# An antibody on a PRC-barrel domain, read side chain by side chain

## The starting interface

The target is a PRC-barrel domain-containing protein from Thermoplasma; the chain shown may be one domain of it. The binder is an antibody Fv, a heavy and a light variable domain. Residues are numbered sequentially along each chain. Structures and binding changes alike come from a structure prediction model, with no lab measurement behind them.

Target: MSSFEAYTIENLRGKYVYTNKGIFVGQVSDVILDFDNNVVHGLFIAKTNEKLVKDGDPISIPYNYVRSIGDIIILKSFPDLMHI

Starting design: VH: EVQLVESGGGLVQPGGSLRLSCAASGFTFSYSSMHWVRQAPGKGLEWVASIIPYDGSTSYADSVKGRFTISADTSKNTAYLQMNSLRAEDTAVYYCARTEYPSPFYYLVNVYLDYWGQGTLVTVSS VL: DIQMTQSPSSLSASVGDRVTITCRASQSEYSYAAWYQQKPGKAPKLLIYSSSRLASGVPSRFSGSRSGTDFTLTISSLQPEDFATYYCQQHNYLPPWLTFGQGTKVEIK

Co-folded model of the target and the binder:
Amino acid sequence: MSSFEAYTIENLRGKYVYTNKGIFVGQVSDVILDFDNNVVHGLFIAKTNEKLVKDGDPISIPYNYVRSIGDIIILKSFPDLMHI
Amino acid sequence: EVQLVESGGGLVQPGGSLRLSCAASGFTFSYSSMHWVRQAPGKGLEWVASIIPYDGSTSYADSVKGRFTISADTSKNTAYLQMNSLRAEDTAVYYCARTEYPSPFYYLVNVYLDYWGQGTLVTVSS
Amino acid sequence: DIQMTQSPSSLSASVGDRVTITCRASQSEYSYAAWYQQKPGKAPKLLIYSSSRLASGVPSRFSGSRSGTDFTLTISSLQPEDFATYYCQQHNYLPPWLTFGQGTKVEIK
Repeated sequence: MSSFEAYTIENLRGKYVYTNKGIFVGQVSDVILDFDNNVVHGLFIAKTNEKLVKDGDPISIPYNYVRSIGDIIILKSFPDLMHI
Repeated sequence: EVQLVESGGGLVQPGGSLRLSCAASGFTFSYSSMHWVRQAPGKGLEWVASIIPYDGSTSYADSVKGRFTISADTSKNTAYLQMNSLRAEDTAVYYCARTEYPSPFYYLVNVYLDYWGQGTLVTVSS
Repeated sequence: DIQMTQSPSSLSASVGDRVTITCRASQSEYSYAAWYQQKPGKAPKLLIYSSSRLASGVPSRFSGSRSGTDFTLTISSLQPEDFATYYCQQHNYLPPWLTFGQGTKVEIK
């Protein structure tokens, strides 16, 4: 019936996430689910690249912002490297 | 400078309704999450509701689900709390607070409330 | 089901004392804590975020730490302006997003 869990959760955890400019963001730690619609809502990244995200803080990336999924995940857009 | 100004508090009877406003300035409203936190007289802080204005995502405390609605108007840099079916236990000072996000393309999971408004008192009494 | 248990509920201390306040999260491997100070009639003020990072303008006598699901706020040498109520707060990436501890009132001995 639902390919949601077999296709999304196990296939997504541990994948490396890159910005649309090829800059490493972090590794998928967990998947946030929308149980009402049986879809992936977002990607939880527990440790982020501190050059992109202040202090390497954990983030959630809305699934709508994913451009492609293969061996790695590429985002549609992301902020540039932080000024230091 | 970041400023948050609550308004709309007052005296209301049980079962009544009230709408609170939180006018925000000094930051990019779309790059934030907005929060309502209440404090009953002599009691601790209780989170009520949160919204991310960019995409309208919301979350509510169990004690207010189905009765309260948080919303945001990005054109007015204002968050709202619509409170329906008010009860005596909803009596509190209501604070709005914010978390700054550096980008609309992701949410910070580690949310902390770095700026707070002055609070507006809601009294629910016969 | 997520809860923050804060202790003690109150304590009495003297200027110069070392004060420790503890919060325990009921669950979540990815829990982080923030700490707030509130004085009577005032809105809360952020002290510590991400369990251990000092907010801008907060004196270095305040520190925070994490051990598993236990979070600690320490004031190394209590000052007169530190007599207030302190709250911990947890955020979770799943709803409910925010939970506060019950508060700790720090009073003059």

In the starting model, the heavy chain's CDR-H3 does most of the work. Heavy Phe105 lies against the target's Tyr65, Ser77, Phe78 and Pro79, and heavy Tyr106 covers Val53, Ile59, Phe78 and Pro79. Farther along the loop, heavy Tyr107 and Val109 pair backbone to backbone with the target's Ser60 and Pro58. The light chain holds the other side: light Tyr30 rests on Phe44 and Ala46, light Tyr93 hydrogen-bonds to Asp30, light Leu94 meets Ile32, and light Arg53 forms a salt bridge with Asp55. The site is thus largely hydrophobic, with acidic residues around it. This starting design is the first reference.

## The acidic loop and the Ile32 strand

The first design carries light Tyr32Ile + light Arg53Val. In the reference, light Tyr32 in CDR-L1 packs against the target's Pro58, while light Arg53 in CDR-L2 pairs its positive charge with Asp55. Computed binding goes down, and the reference stays. The model offers no placement reliable enough to read new contacts from. One likely factor is that valine has no charge with which to answer Asp55.

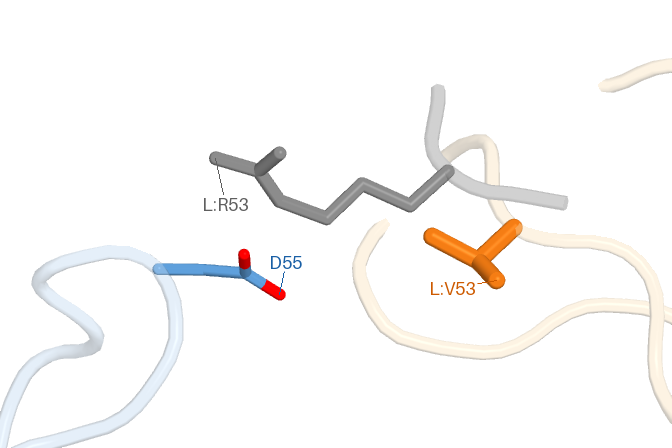
Light Arg53Val, with the old side chain in gray, the new one in orange and the target's Asp55 in blue. Each close-up shows one of several predicted models, with close polar atoms joined by dashes; the description keeps to bonds found in a majority of the models.

Next comes heavy Tyr107Lys + light Asn92Gln + light Leu94Asn. Heavy Tyr107 packs on the target's Ser60 and Pro62 besides its backbone pairing with Ser60; light Leu94 touches Ile32, and light Asn92 has no lasting contact. Computed binding goes up, so all three mutations enter the reference. Lys107 keeps the backbone pairing but not the packing, Asn94 still meets Ile32, and Gln92 remains idle. Elsewhere, light Arg53 gains a hydrogen bond to the backbone of Asp55, while light Glu29 comes near Asp30, a like charge. These mixed changes do not show which mutation helps.

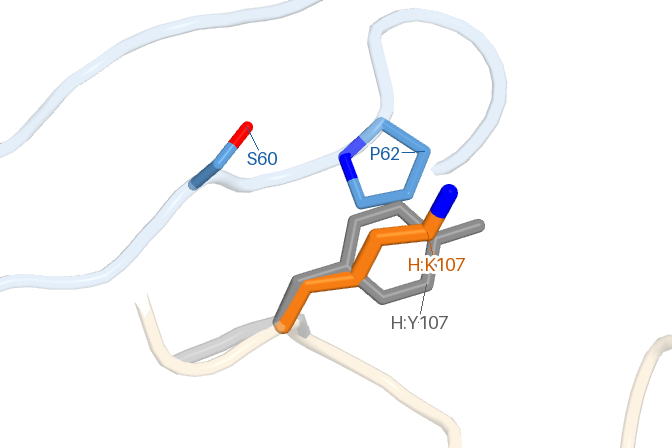
Heavy Tyr107Lys beside the target's Ser60 and Pro62.

## The CDR-H3 loop and light Tyr30

The following design joins heavy Pro104Ile + heavy Tyr106Val + light Tyr30Leu. The backbone of heavy Pro104 hydrogen-bonds to the target's Tyr65; heavy Tyr106 covers Val53, Ile59, Phe78 and Pro79; light Tyr30 sits on Phe44 and Ala46. Computed binding goes far down, leaving the reference unchanged. No dependable pose emerges. Two aromatic rings are replaced by smaller aliphatic chains, and the lost surface may contribute.

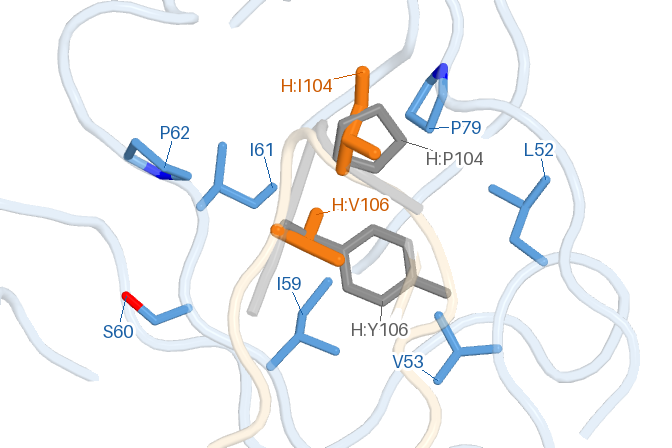
Heavy Tyr106Val and heavy Pro104Ile near the target's Val53, Ile59, Pro62 and Pro79.

Heavy Phe105Ser + heavy Val109Tyr + light Ser50Arg is tried next. Heavy Phe105 packs on the target's Tyr65, Ser77, Phe78 and Pro79. Heavy Val109 contacts Phe44, Pro58, Ile59 and Ser60 and pairs its backbone with Pro58, while light Ser50 merely grazes Asp57. Again there is a large computed loss, and the reference holds. The new contacts cannot be read with confidence. Serine is small and polar, probably a poor cover for the hydrophobic patch under Phe105, though the other two mutations may share the blame.

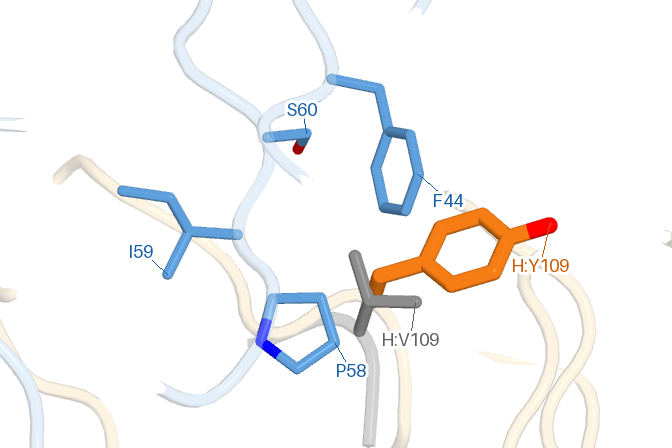
Heavy Val109Tyr among the target's Phe44, Pro58, Ile59 and Ser60.

In heavy Asn110Val + light Tyr30Asp + light Tyr93Phe, the old residues touch the target's Pro58, the Phe44 and Ala46 pair, and Ile32, respectively. Computed binding goes down, and none of the three is kept. Val110 still packs on Pro58 and Phe93 on Ile32, but light Asp30 only skims Phe44. The uneasy closeness of light Glu29 to the target's Asp30 also disappears, without rescuing the design. A short, charged side chain is probably ill suited to the greasy Phe44 and Ala46 surface.

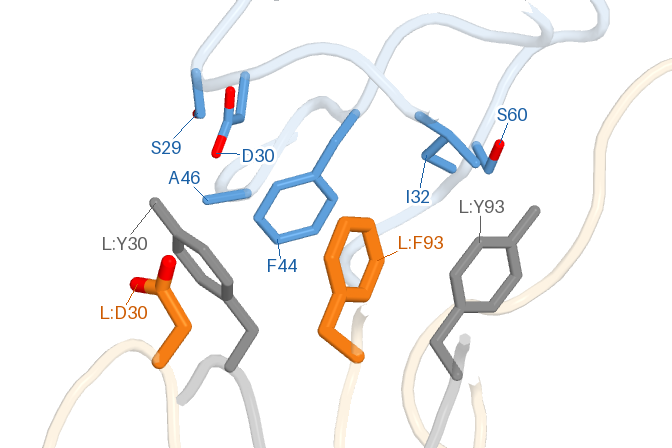
Light Tyr30Asp and light Tyr93Phe, with the target's Asp30, Ile32, Phe44 and Ala46.

Now the mutations are heavy Pro104Phe + heavy Tyr106Trp + light Tyr93His. Their predecessors give the backbone hydrogen bond to the target's Tyr65, the packing on Val53, Ile59, Phe78 and Pro79, and the contact with Ile32. Computed binding goes far down, so the reference is retained. The model cannot place this interface convincingly. Phenylalanine and tryptophan are bulkier than what they replace, and crowding in CDR-H3 is one possible reason.

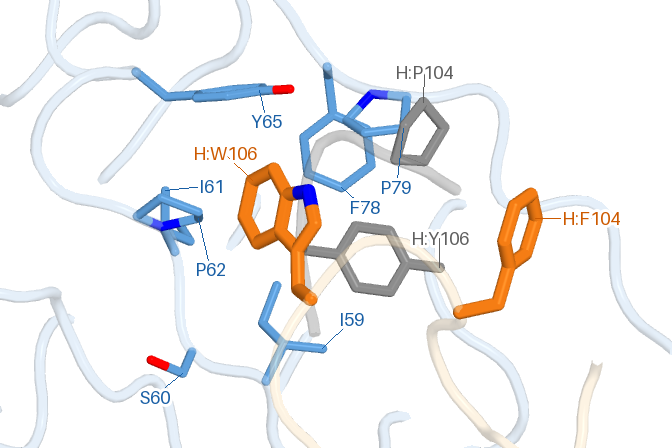
Heavy Tyr106Trp and heavy Pro104Phe near the target's Ile59, Tyr65, Phe78 and Pro79.

## The outer loops and the hydrophobic center

The next design changes three residues away from CDR-H3: heavy Tyr54Ser + light Ser31Asn + light Tyr32Leu. Heavy Tyr54, in CDR-H2, just reaches the target's Tyr65; light Ser31 has no steady contact; light Tyr32 packs on Pro58. Computed binding goes far up, and all three mutations join the reference. None of the new side chains holds a steady contact of its own. Instead, the whole pose shifts. Heavy Phe105 gives up Ser77 but gains Ile59, Ile61 and a backbone pairing with Ser60, while heavy Tyr106 leaves Val53 and Phe78. The gain probably comes through this deeper seating of Phe105 in hydrophobic surroundings; which mutation prompts it remains unknown.

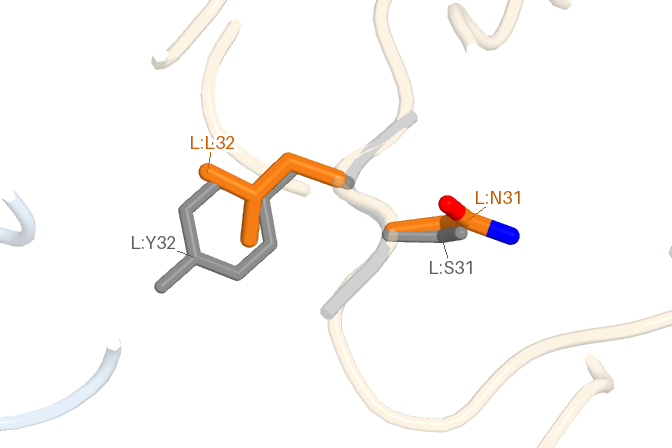
Light Tyr32Leu and light Ser31Asn, with the old binder laid onto the new pose and no target residue close enough to be drawn.

Heavy Phe105Tyr + light Tyr93Arg tests that new arrangement. Heavy Phe105 now packs on the target's Ile59, Ile61, Pro62, Tyr65, Phe78, Pro79 and Leu81, and light Tyr93 touches Asp30, Ile32 and Phe44. The result is a large drop in computed binding, and the reference does not move. The pose shifts once more: Tyr105 keeps Tyr65, Phe78 and Pro79 and regains Ser77, but loses the rest along with the Ser60 pairing. Heavy Tyr106 loses Asp57 and Ile84. Arg93 does form a salt bridge with Asp30, which evidently does not compensate. Tyrosine's added hydroxyl may be unwelcome where Phe105 sat.

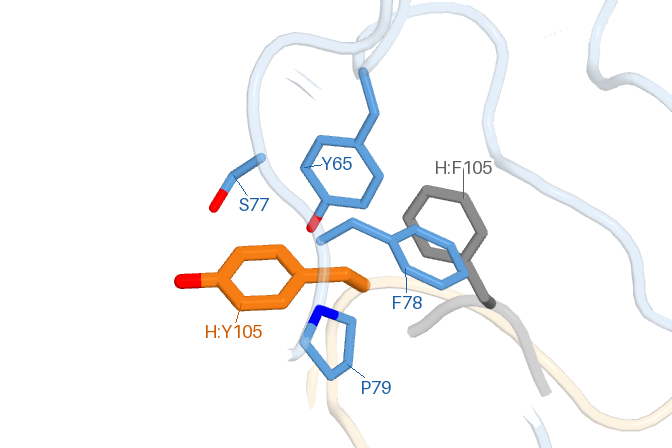
Heavy Phe105Tyr beside the target's Tyr65, Ser77, Phe78 and Pro79, with the old binder laid onto the new pose.

Light Tyr30Trp + light Pro96Phe follows. Light Tyr30 packs on the target's Ser29, Phe44 and Ala46; light Pro96, in CDR-L3, has no steady contact. Computed binding goes up, and both mutations are carried forward. Trp30 covers the same three residues, and Phe96 still touches nothing lastingly. A larger aromatic surface over Phe44 and Ala46 is a plausible source of the gain, although Phe96 could contribute indirectly.

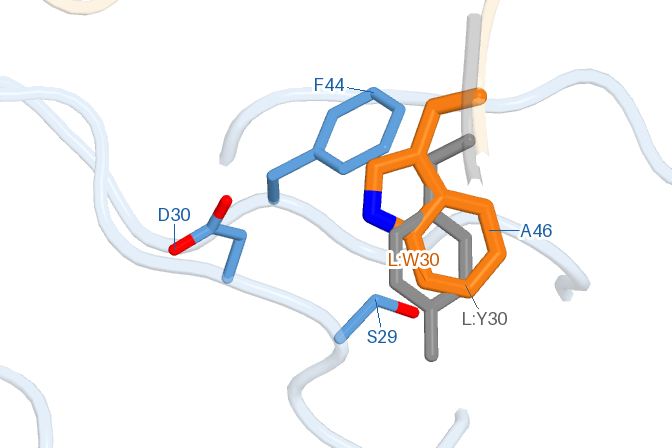
Light Tyr30Trp over the target's Ser29, Asp30, Phe44 and Ala46.

## Heavy Tyr106, light Arg53 and the acidic turn

Heavy Tyr106Ser + heavy Leu108Val alters two nearby CDR-H3 positions. Heavy Tyr106 hydrogen-bonds to the target's Asp57 and packs on it, Ile59 and Ile84; heavy Leu108 packs on Ile32. Computed binding goes far down, and the reference stands. Ser106 loses every steady contact, and Val108 scarcely meets Ile32. Light Arg53 picks up a salt bridge with Asp55 and light Tyr93 reaches Phe44, but these gains do not offset the loss. Both new side chains are smaller, so lost contact surface is the likely reason.

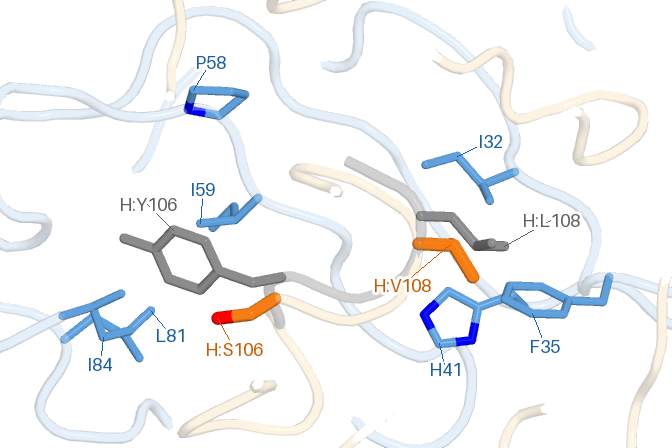
Heavy Tyr106Ser and heavy Leu108Val near the target's Ile32, Ile59 and Ile84.

Another design combines heavy Thr58Asn + heavy Phe105Leu + light Arg53Tyr. Heavy Thr58 in CDR-H2 lightly touches the target's Asp36, heavy Phe105 fills its broad hydrophobic site, and light Arg53 now bridges to Asp57. Here too computed binding goes far down, with no change of reference. The predicted pose is too uncertain to compare contacts. Leucine is hydrophobic but lacks the aromatic ring, which may matter at position 105.

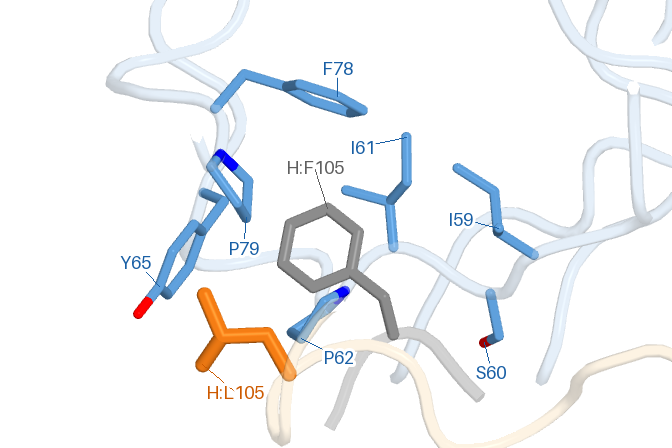
Heavy Phe105Leu with the target's Ile59, Ile61, Tyr65, Phe78 and Pro79.

With light Trp30Phe + light Arg53Tyr, both changes are in the light chain. Light Trp30 covers the target's Ser29, Phe44 and Ala46, and light Arg53 has its salt bridge with Asp57. Computed binding goes down, so Trp30 and Arg53 remain in the reference. Phe30 retains all three contacts, whereas Tyr53 has no steady one. The missing charge opposite Asp57 is the more visible loss, but the smaller ring at position 30 may also count.

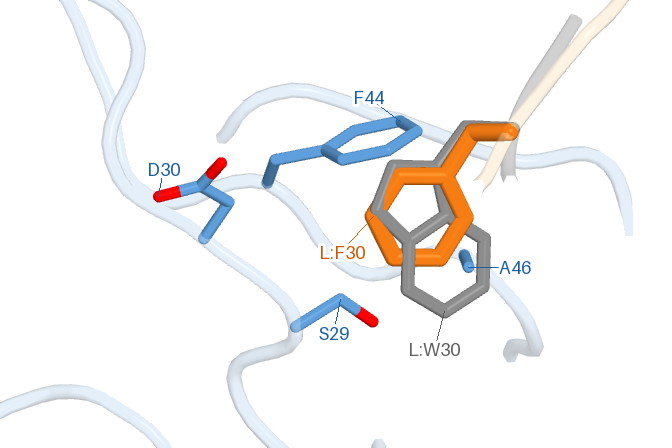
Light Trp30Phe over the target's Ser29, Asp30, Phe44 and Ala46.

## CDR-L3 and its CDR-H3 neighbors

Heavy Leu108Gln + light Tyr93Phe + light Pro95Ile comes next. Heavy Leu108 packs on the target's Ile32. Light Tyr93 touches Ile32 as well, and both packs on and hydrogen-bonds to Asp30; light Pro95 lies on Phe35. Computed binding goes far down, and the reference is kept. No firm pose is available. Phenylalanine lacks the hydroxyl needed to renew the Asp30 hydrogen bond, one possible reason among three mutations.

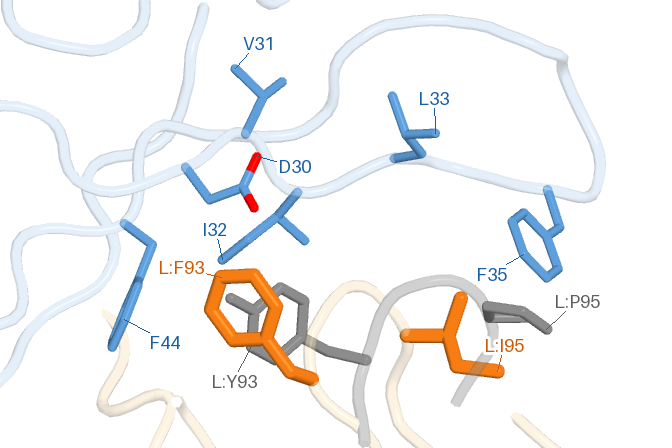
Light Tyr93Phe and light Pro95Ile along the target's Asp30, Ile32 and Phe35.

In heavy Ser103Asp + heavy Tyr106Lys + light Tyr93Gln, heavy Ser103 starts with only a glancing contact with the target's Leu81. The two tyrosines hydrogen-bond to Asp57 and Asp30. Computed binding goes down, and the reference persists. Asp103 packs on Leu81, and the Lys106 side chain hydrogen-bonds to the backbone of Pro58 while keeping Ile59 and Ile84. Gln93, however, moves to Phe44, and light Asn94 loses its contacts with Leu33. Losing two aromatic rings, each with a bond to an aspartate, probably outweighs the new contacts.

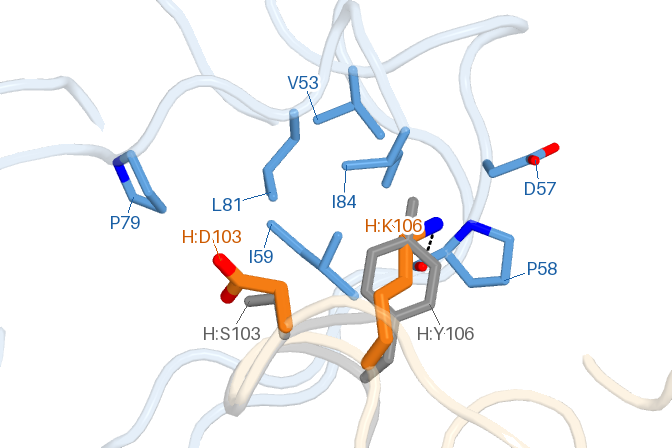
Heavy Tyr106Lys and heavy Ser103Asp near the target's Asp57, Pro58, Ile59, Leu81 and Ile84.

Heavy Pro102Ala + heavy Phe105Leu + heavy Val109Ile stays within CDR-H3. Heavy Pro102 packs on the target's Ile84, Phe105 occupies its hydrophobic site, and Val109 contacts Phe44, Pro58, Ile59 and Ser60. The computed loss is large, and the reference survives intact. The modelled interface is not trustworthy. Phe105Leu again removes an aromatic ring, which may be part of the reason, but its companions prevent a firm assignment.

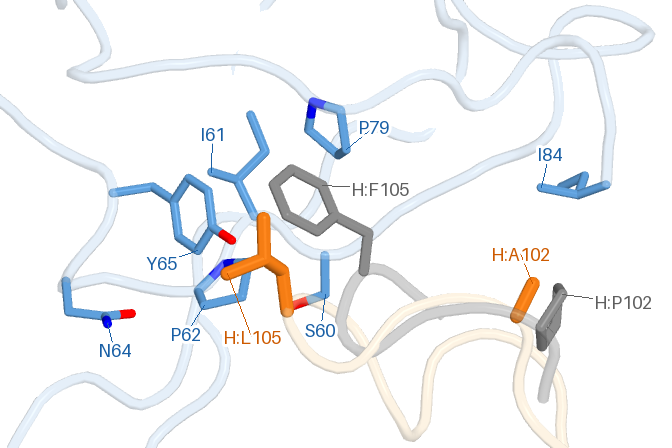
Heavy Phe105Leu and heavy Pro102Ala near the target's Ile61, Pro62, Tyr65 and Ile84, with the variant laid onto the earlier design's pose.

The next combination is heavy Pro104Asn + light Tyr93His + light Asn94Phe. Heavy Pro104 now has only slight contact with the target's Ser60 and Pro62. Light Tyr93 serves Asp30 and Ile32, while the side chain of light Asn94 hydrogen-bonds to the backbone of Val31 and Leu33 and packs on Leu33 and Phe35. Computed binding goes far down, with the reference unaltered. New contacts cannot be assigned. Phenylalanine's side chain cannot replace those hydrogen bonds, a likely part of the problem.

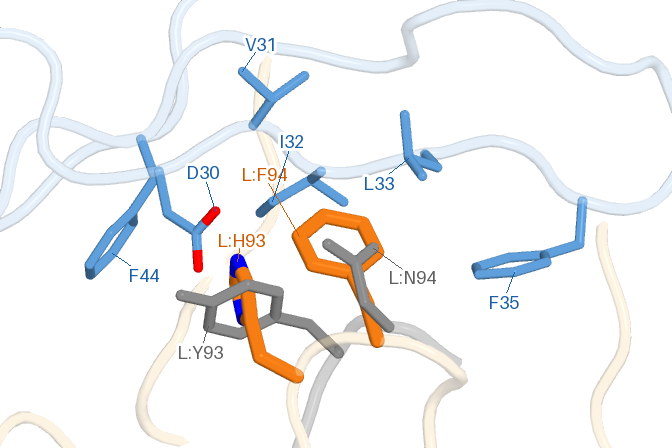
Light Asn94Phe and light Tyr93His along the target's Asp30, Val31, Leu33 and Phe35, with the variant laid onto the earlier design's pose.

Then heavy Lys107Gln + light Trp30His + light Asn94Phe is modelled. Heavy Lys107 packs on the target's His41, light Trp30 on Ser29, Phe44 and Ala46, and light Asn94 holds the strand backbone as before. Computed binding goes far down, and none of these mutations is adopted. The pose shifts. Gln107 pairs its backbone with Ser60, His30 keeps only Phe44, and Phe94 packs on Ile32, Asp34 and His41. Heavy Phe105 loses Ile59 and its pairing with Ser60. The smaller, more polar ring at light 30 may weaken that edge, but the mutations cannot be separated.

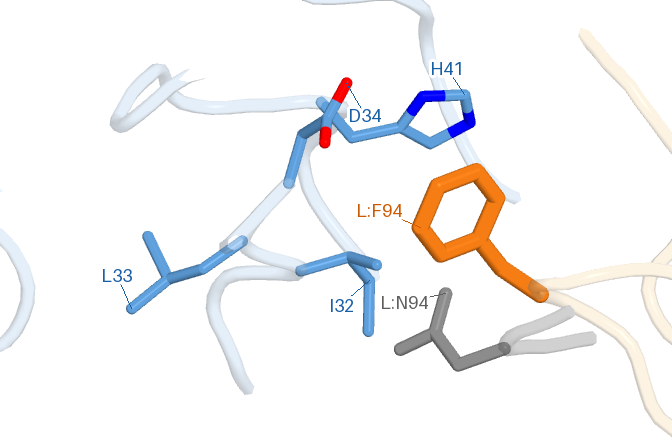
Light Asn94Phe near the target's Ile32, Leu33, Asp34 and His41, with the old binder laid onto the new pose.

The overall best is therefore the reference with light Tyr30Trp + light Pro96Phe, built on the two earlier sets of accepted mutations. Its computed binding is far above that of the starting design, and its predicted interface is confident.

Final design: VH: EVQLVESGGGLVQPGGSLRLSCAASGFTFSYSSMHWVRQAPGKGLEWVASIIPSDGSTSYADSVKGRFTISADTSKNTAYLQMNSLRAEDTAVYYCARTEYPSPFYKLVNVYLDYWGQGTLVTVSS VL: DIQMTQSPSSLSASVGDRVTITCRASQSEWNLAAWYQQKPGKAPKLLIYSSSRLASGVPSRFSGSRSGTDFTLTISSLQPEDFATYYCQQHQYNPFWLTFGQGTKVEIK

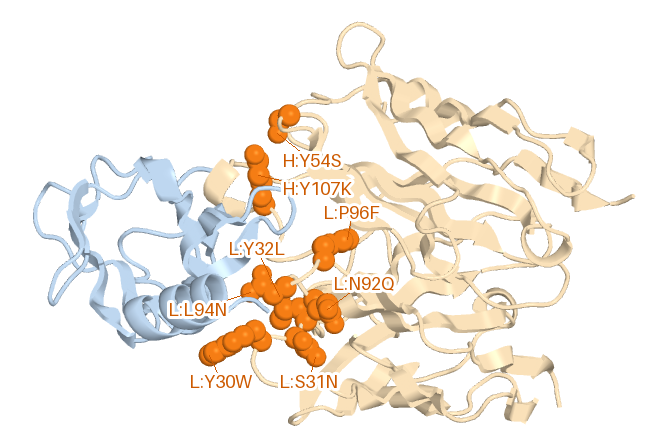
The whole final complex, with the target in pale blue, the binder in pale orange and the side chains that differ from the start as orange spheres.

## What this target wants from a binder

The predictions favor a large aromatic side chain at the heart of CDR-H3. Heavy Phe105 spans the target's Ile59, Ile61, Pro62, Tyr65, Phe78, Pro79 and Leu81; serine, tyrosine and leucine there all accompany large losses, though never alone. Heavy Tyr106 combines ring packing with a hydrogen bond to Asp57, and valine, tryptophan, serine and lysine all fare worse in their combinations. Around them, the predictions favor keeping Pro102, Pro104, Leu108 and Val109, with less certainty about each one's share.

On the light chain, position 30 favors a broad aromatic over Phe44 and Ala46. Tryptophan appears in the best design, while leucine, aspartate, phenylalanine and histidine belong to designs that lose. Position 93 favors tyrosine, which can both pack on Ile32 and hydrogen-bond to Asp30. Position 94 favors a small polar asparagine that reaches the strand backbone; phenylalanine does poorly in both of its combinations. Position 53 favors arginine facing the acidic Asp55 and Asp57, since neutral valine and tyrosine come with losses.

What to avoid, then, is trimming or adding polarity at the hydrophobic center, or giving up charge beside the aspartates. A new salt bridge is no guarantee of compensation, as light Tyr93Arg suggests. Finally, the largest predicted gain comes from mutations without steady contacts of their own, so residues outside the direct interface deserve attention, even when the contacts cannot say which one matters.